User: A tyrosine on a β-strand, with a second tyrosine on the strand beside it, marks the site where this nanobody is modelled. The target is the NTF2 fold immunity protein of a polymorphic toxin system from Hymenobacter, or possibly one domain of it.

Target: MRTKPGLQAVLLPDQATAVTVVEPLLFRIYGKDNIVRQRPYEAYLIDGFWYVSGTLPNGCDGGVFEIILNAKDSQVLQVTHGK

Starting nanobody: DVQLVESGGGLVHPGGSLRLSCAASGRTSSIRVMGWFRQAPGKDREFVAAILRRSGITYYADSVQGRFTISRDNDKNSVYLQMNSLKPEDTAVYYCAAIARVRDGGRPVLREYWGRGTQVTVSS

Predicted complex (target, then binder):
Amino acid sequence: MRTKPGLQAVLLPDQATAVTVVEPLLFRIYGKDNIVRQRPYEAYLIDGFWYVSGTLPNGCDGGVFEIILNAKDSQVLQVTHGK
Amino acid sequence: DVQLVESGGGLVHPGGSLRLSCAASGRTSSIRVMGWFRQAPGKDREFVAAILRRSGITYYADSVQGRFTISRDNDKNSVYLQMNSLKPEDTAVYYCAAIARVRDGGRPVLREYWGRGTQVTVSS
């Protein structure tokens, strides 16, 4: 059985996967309602690491989550939340 | 919209220290994360350290933990990498990088920005 080119060790290859994987963890740590109201999330892949953050509408006070993950194995390097 | 300029690289003996600086200019209020990566000849570029702009929370690669310290000066829109107990294995070009939130056609998006790099050489 031959190995397909797309079967690499990168577990989080795209933004959709990265933003989906973070929600169960963030819901448990910071509360589901709190995290969902920060949708849509922003995500960026830099040199094998995903940076993902929540957003708030203009004029809203409060902090958002920020989380950094290794794209290869989904290891959470750090998670933080303002206010 | 963001420019990054590194300085402070050079030649040092093993056990020595260097302090790298990265000055950001342009739309610096849009920066969310700043950090350092490095690339040795014949190797892949690797993460070194990062700092979140708002919280000041830092992250380090295992290989530099306890020897390197990233810090920031918000007034100067700069980050620094204090490198102590340097080893020959730390020899590399060090790149400053940032993730910033910018507008692309009126839509907010995240973009990466890189400096040109500064050479650090640790040799007898």

How do they meet?

Model: The structures are computed, and every effect on binding comes from a calculated assessment of the interface, with no experiment behind it. Numbering is sequential along each chain, without an antibody scheme. The target's Tyr44 and Tyr51 lie under CDR3, with CDR1 also reaching Tyr51. CDR2 covers the target's Glu66, Ile68 and Gln78, while the framework meets its Ile46, Asp47 and Phe49.

User: What does Arg111Lys do in the nanobody's CDR3?

Model: It leaves predicted binding essentially unchanged. Both side chains are positive and only graze the target's Tyr44. The starting design remains the running best.

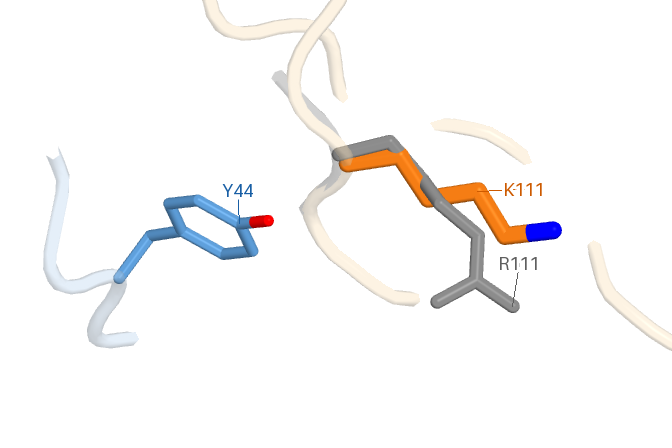
Arg111Lys beside target Tyr44, with the old side chain gray, the new one orange and target residues blue. In every panel, a dashed line is a polar contact in that particular model; the description keeps to bonds found in a majority of the models.

User: And Leu110Val, next door?

Model: That variant is a far poorer predicted binder. The leucine packs against the target's Glu42, Ala43, Tyr44 and Tyr51. With valine there is no reliable pose, perhaps because the shorter side chain cannot span that patch.

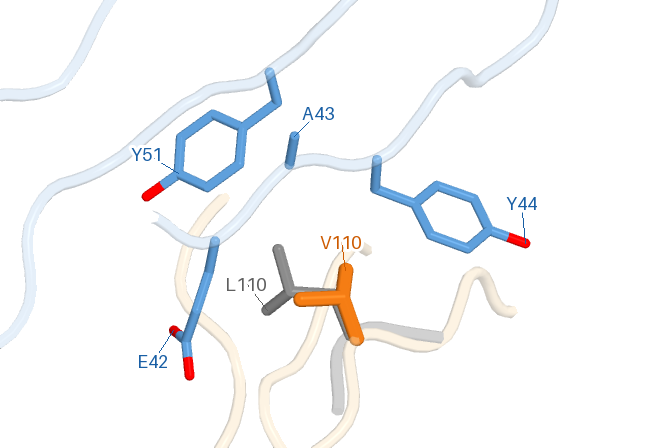
Leu110Val laid onto the earlier pose, with target Glu42, Ala43, Tyr44 and Tyr51.

User: What about Leu110Arg?

Model: It is predicted to destabilize the complex severely, and the placement becomes uncertain. Arginine could in principle pair with the target's Glu42, but its charged tip probably suits the two tyrosines less than leucine's hydrocarbon does.

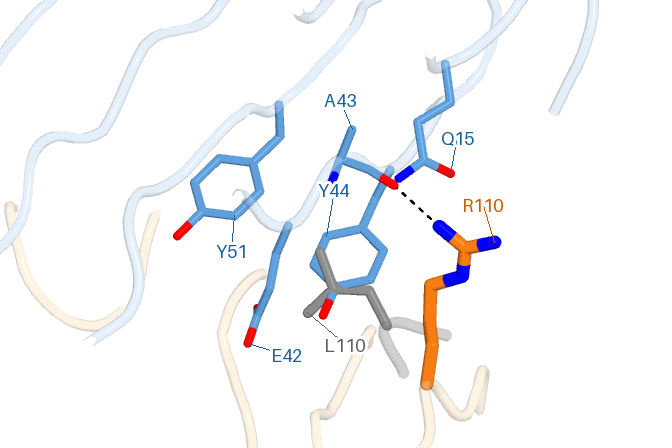
Leu110Arg with target Gln15, Glu42, Ala43, Tyr44 and Tyr51.

User: How does Ile57Lys fare in CDR2?

Model: It brings a large predicted loss. The isoleucine only brushes the target's Gln78 and Thr80, yet lysine leaves no dependable pose. Such light contacts hardly explain the drop.

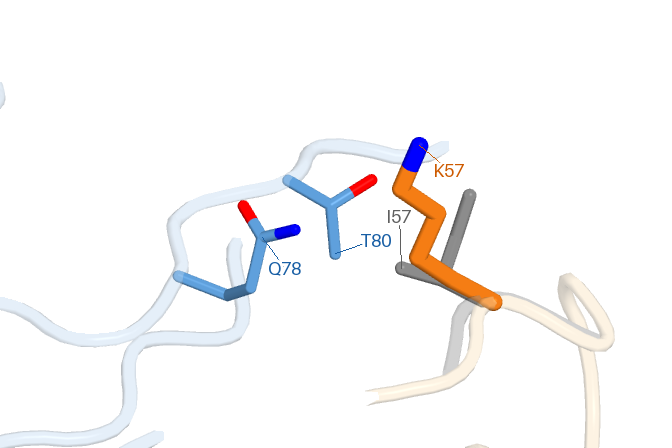
Ile57Lys laid onto the earlier pose, with target Gln78 and Thr80.

User: And Leu110Ala in CDR3?

Model: It comes out far behind in the prediction, with no clear docking arrangement. A methyl group presumably cannot replace leucine's packing across the target's two tyrosines.

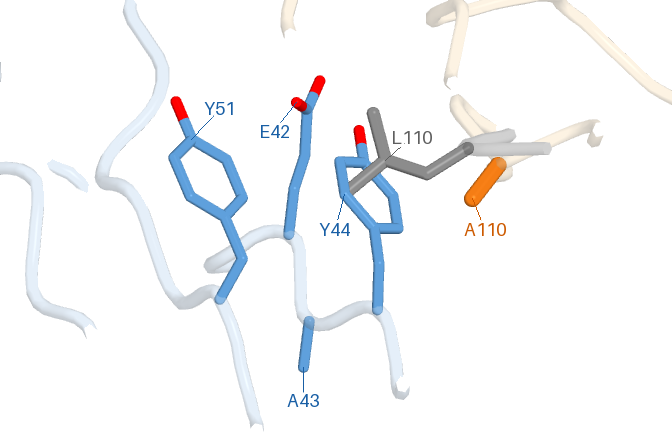
Leu110Ala with target Glu42, Ala43, Tyr44 and Tyr51.

User: What if Arg111Glu reverses the charge beside that leucine?

Model: This is a better predicted binder and becomes the running best. Residue 111 still just skims the target's Tyr44. Elsewhere, the nanobody's Pro108 gains packing against target Pro40, Tyr41 and Glu42, while its Ile99 loses packing with target Tyr51 and its Arg101 with target Glu42. The benefit may be indirect, through how the loop settles.

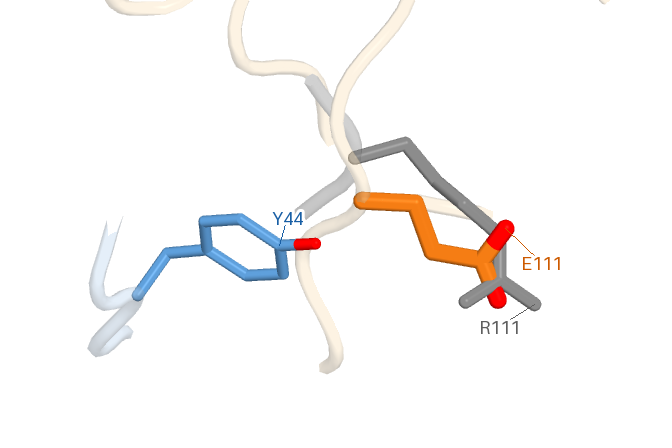
Arg111Glu beside target Tyr44.

User: With Glu111 in place, what does Leu52Phe do in CDR2?

Model: The predicted loss is large. Leucine fits among the target's Tyr51, Glu66 and Ile68, whereas phenylalanine yields no trustworthy pose. The rigid ring may be too bulky there.

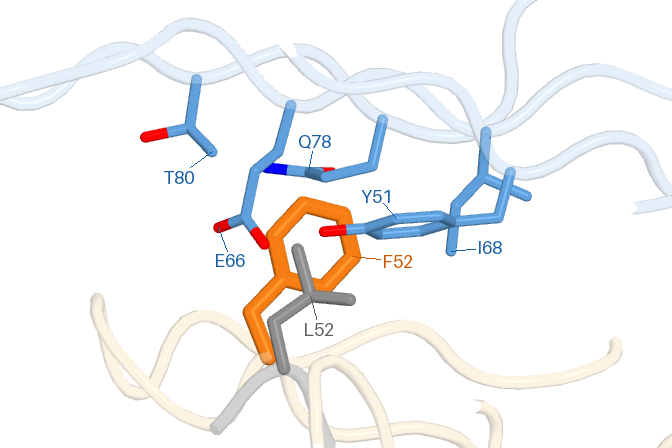
Leu52Phe with target Tyr51, Glu66, Ile68, Gln78 and Thr80.

User: And Glu112Gly in CDR3?

Model: It is predicted to stabilize the complex and joins Glu111 in the running best. Glutamate hydrogen-bonds to the target's Tyr44 and packs against Tyr44 and Ile46; glycine makes only a backbone hydrogen bond to Tyr44. The nanobody's Ile99 and Arg101 recover their lost packing, and its Phe37 shifts from target Ile46 to Phe49. However, its Arg32 loses a salt bridge to target Glu42, and its Leu52 leaves target Tyr51. Shedding an acidic side chain beside a hydrophobic patch may outweigh those losses.

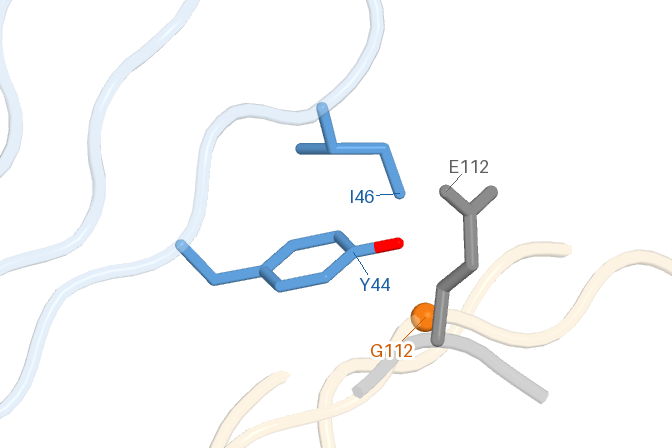
Glu112Gly with target Tyr44 and Ile46.

User: What happens with Ile57Thr?

Model: The variant falls far behind in the prediction. Isoleucine now packs against the target's Gln78, and threonine leaves the pose unresolved. Since threonine keeps the branching and, like lysine, adds polarity, hydrophobic bulk seems to matter here.

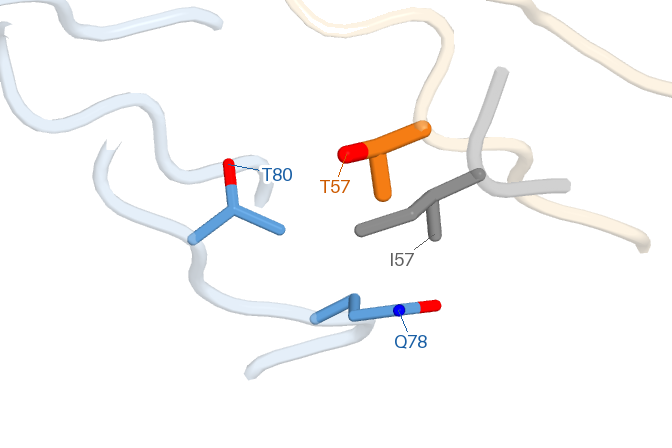
Ile57Thr with target Gln78 and Thr80.

User: And Tyr59Phe, also in CDR2?

Model: It gives a predicted gain and is carried into the running best. The ring keeps the target's Leu77 and Gln78 and adds Ile68, so dropping the hydroxyl plausibly suits this largely nonpolar patch. The nanobody's Phe47 also reaches target Leu77, and salt bridges form from its Arg32 to target Glu42 and from its Arg54 to target Glu66.

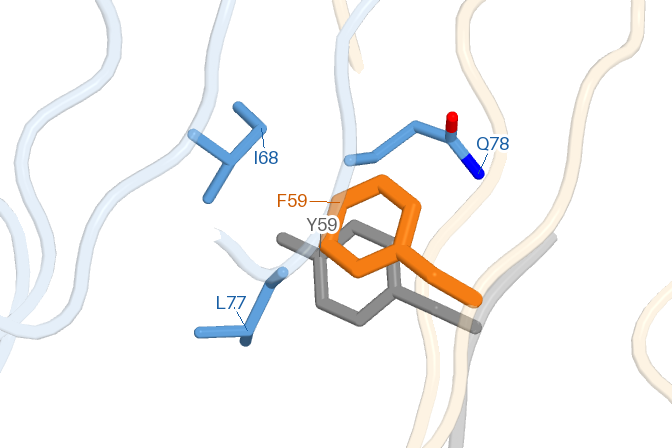
Tyr59Phe with target Ile68, Leu77 and Gln78.

User: How does Glu111Phe compare?

Model: It is a much poorer predicted binder. Glutamate lightly touches the target's Tyr44, while phenylalanine has no persistent target contact and the nanobody docks differently. The ring may disturb the loop, though the contacts do not show how.

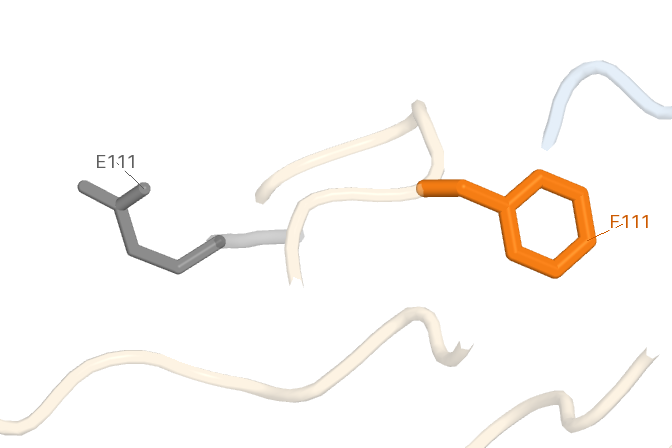
Glu111Phe, with the old binder laid onto the new pose and no target residue close enough to draw.

User: And Glu111Met?

Model: It comes out level in the prediction, so Glu111 stays. Methionine grazes the target's Tyr44 just as glutamate does, suggesting that negative charge is unnecessary here.

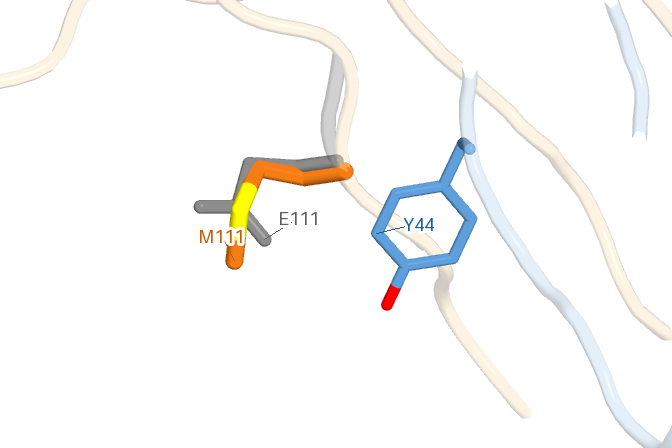
Glu111Met beside target Tyr44.

User: What about Ile99Phe in CDR3?

Model: That is predicted to destabilize the complex greatly. Isoleucine nestles against the target's Tyr44, Ile46 and Tyr51, and no convincing pose survives the replacement. The larger ring probably crowds this hydrophobic cluster.

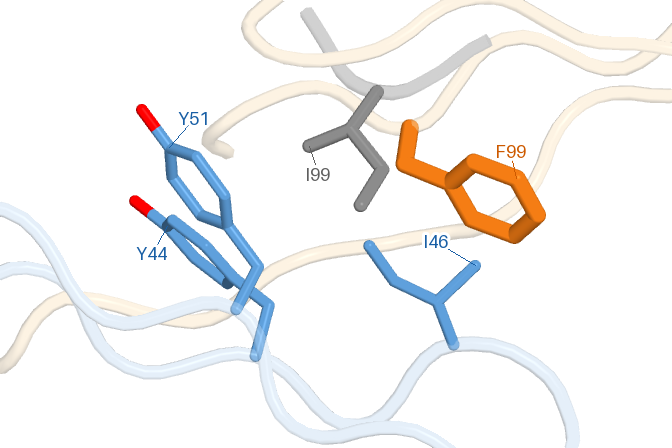
Ile99Phe with target Tyr44, Ile46 and Tyr51.

User: And Gly112Asp?

Model: It is a predicted loss, though the nanobody still docks. Aspartate keeps the backbone hydrogen bond to the target's Tyr44, adds another hydrogen bond to it, and packs against Tyr44 and Ile46. The backbone of the nanobody's Thr58 also bonds to target Gln78. But its Arg45, Arg101 and Leu110 lose packing with target Asp47, Glu42 and Ala43, respectively. As with glutamate, an acid here seems to cost more than its contacts return.

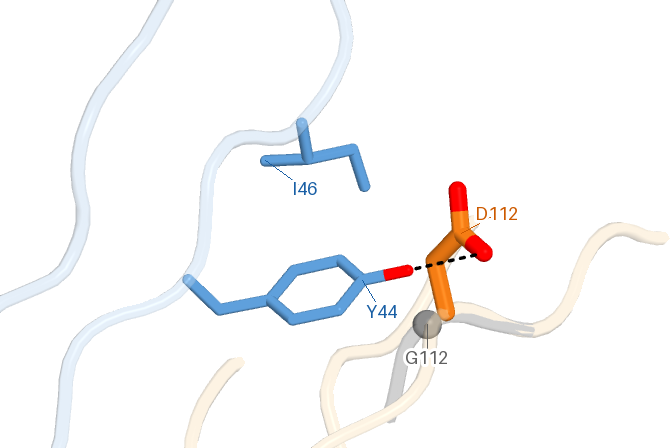
Gly112Asp with target Tyr44 and Ile46.

User: What does Leu110Trp do?

Model: The variant is a far poorer predicted binder, with no settled pose. Tryptophan is probably too large for leucine's place against the target's Glu42, Ala43, Tyr44 and Tyr51. With smaller and charged replacements also losing, both size and hydrophobicity appear to count.

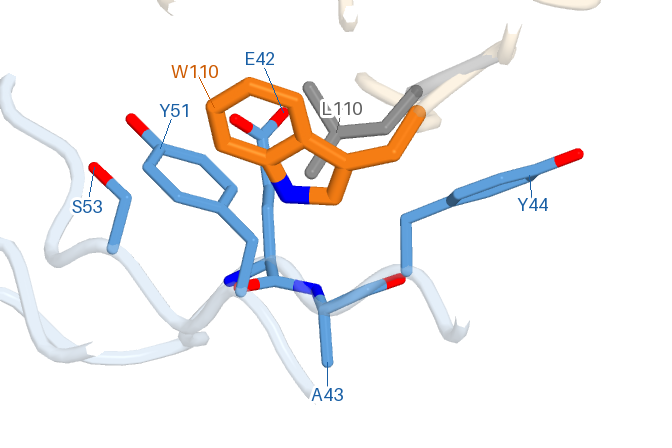
Leu110Trp laid onto the earlier pose, with target Glu42, Ala43, Tyr44, Tyr51 and Ser53.

User: And Arg54Lys in CDR2?

Model: Predicted binding holds about steady, and Arg54 stays. Its salt bridge to the target's Glu66 disappears and lysine finds no lasting partner, while the nanobody's Arg32 gains a hydrogen bond to target Ser53. The bridge appears dispensable.

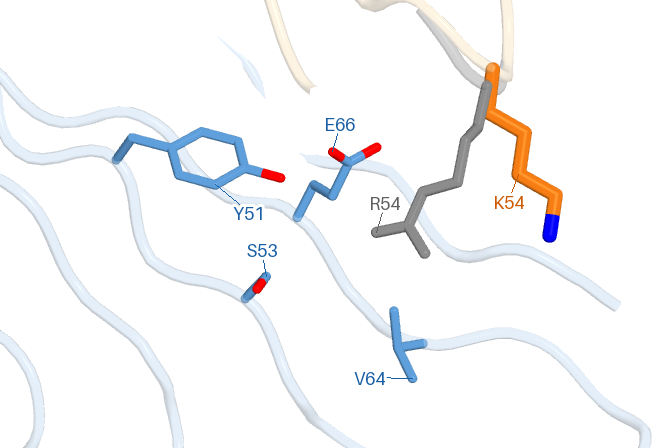
Arg54Lys with target Tyr51, Ser53, Val64 and Glu66.

User: How about Val33Met in CDR1?

Model: It brings neither a predicted gain nor a loss. Valine skims the target's Tyr51, while the longer methionine packs against Ile68, and the nanobody's Phe37 picks up target Ile46. The extra packing earns no evident advantage, so valine remains.

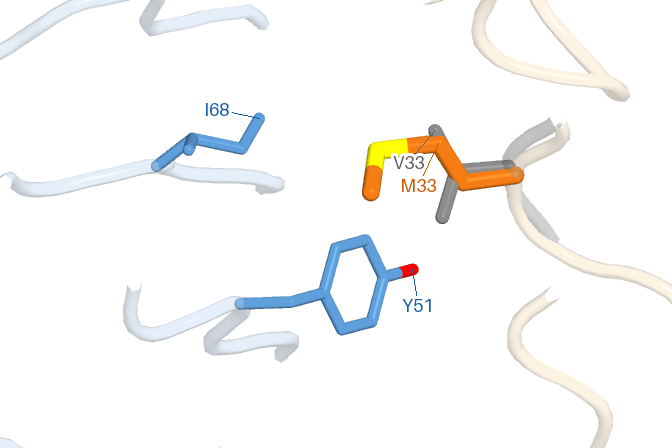
Val33Met with target Tyr51 and Ile68.

User: And Ser55Lys in CDR2?

Model: It roughly ties with the running best in the prediction and is not kept. Serine scarcely meets the target's Thr80, whereas lysine hydrogen-bonds to the backbone of target His81. Possibly offsetting this, the nanobody's Arg54 loses its bridge to target Glu66, and its Arg45 loses packing with target Asp47.

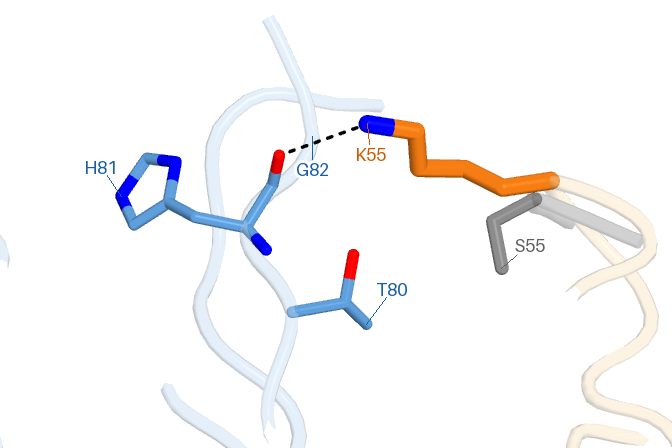
Ser55Lys with target Thr80, His81 and Gly82.

User: What does Glu111Ser do?

Model: It makes no appreciable predicted difference, so Glu111 stays. Serine too only brushes the target's Tyr44. Since serine and methionine both match glutamate, and lysine matches arginine, the earlier gain may come from removing positive charge.

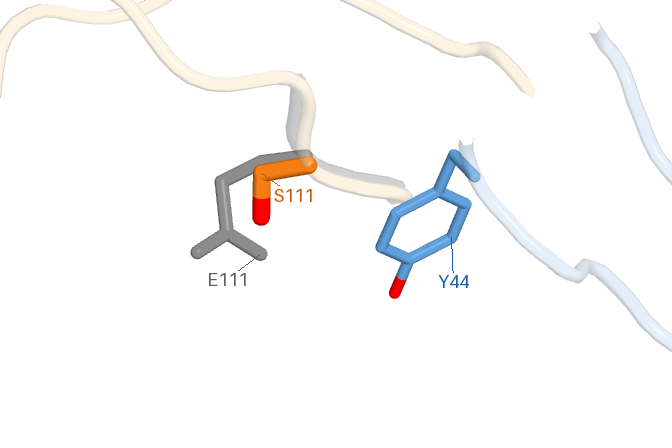
Glu111Ser beside target Tyr44.

User: Which design is best overall?

Model: The one carrying Tyr59Phe, Arg111Glu and Glu112Gly. It is a far better predicted binder than the start, and its interface is modelled with confidence.

Final nanobody: DVQLVESGGGLVHPGGSLRLSCAASGRTSSIRVMGWFRQAPGKDREFVAAILRRSGITFYADSVQGRFTISRDNDKNSVYLQMNSLKPEDTAVYYCAAIARVRDGGRPVLEGYWGRGTQVTVSS

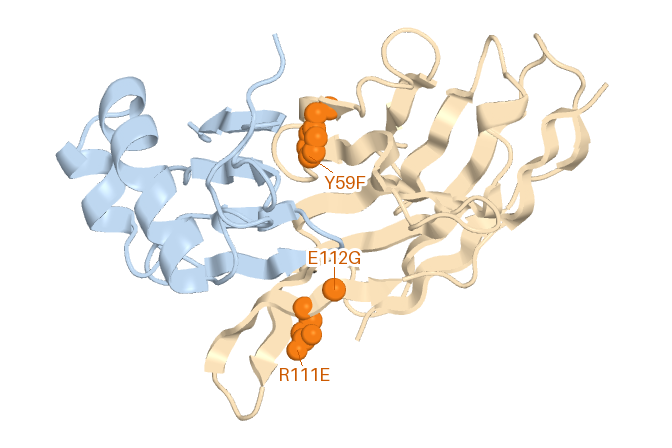
The final complex, target pale blue and binder pale orange, with side chains that differ from the start as orange spheres.

User: So what does this target want from a binder?

Model: The predictions favor medium-sized aliphatic side chains on its strands: the nanobody's Leu110 and Ile99 against target Tyr44 and Tyr51, Leu52 by target Glu66, and Ile57 against target Gln78 and Thr80. They prefer phenylalanine to tyrosine at nanobody position 59, over target Ile68 and Leu77, and glycine at 112, with its backbone bonded to target Tyr44. Position 111 accepts glutamate, methionine or serine.

The modelled interface also includes the nanobody's Phe37, Phe47 and Trp114 across target Ile46, Asp47, Phe49 and Leu77, plus salt bridges from its Arg32 and Arg101 to target Glu42 and from its Arg45 to target Asp47. No variant tests these residues directly.

The predictions disfavor aromatic rings at nanobody positions 52, 99, 110 and 111, a smaller or charged residue at 110, polarity at 57, positive charge at 111 and an acid at 112.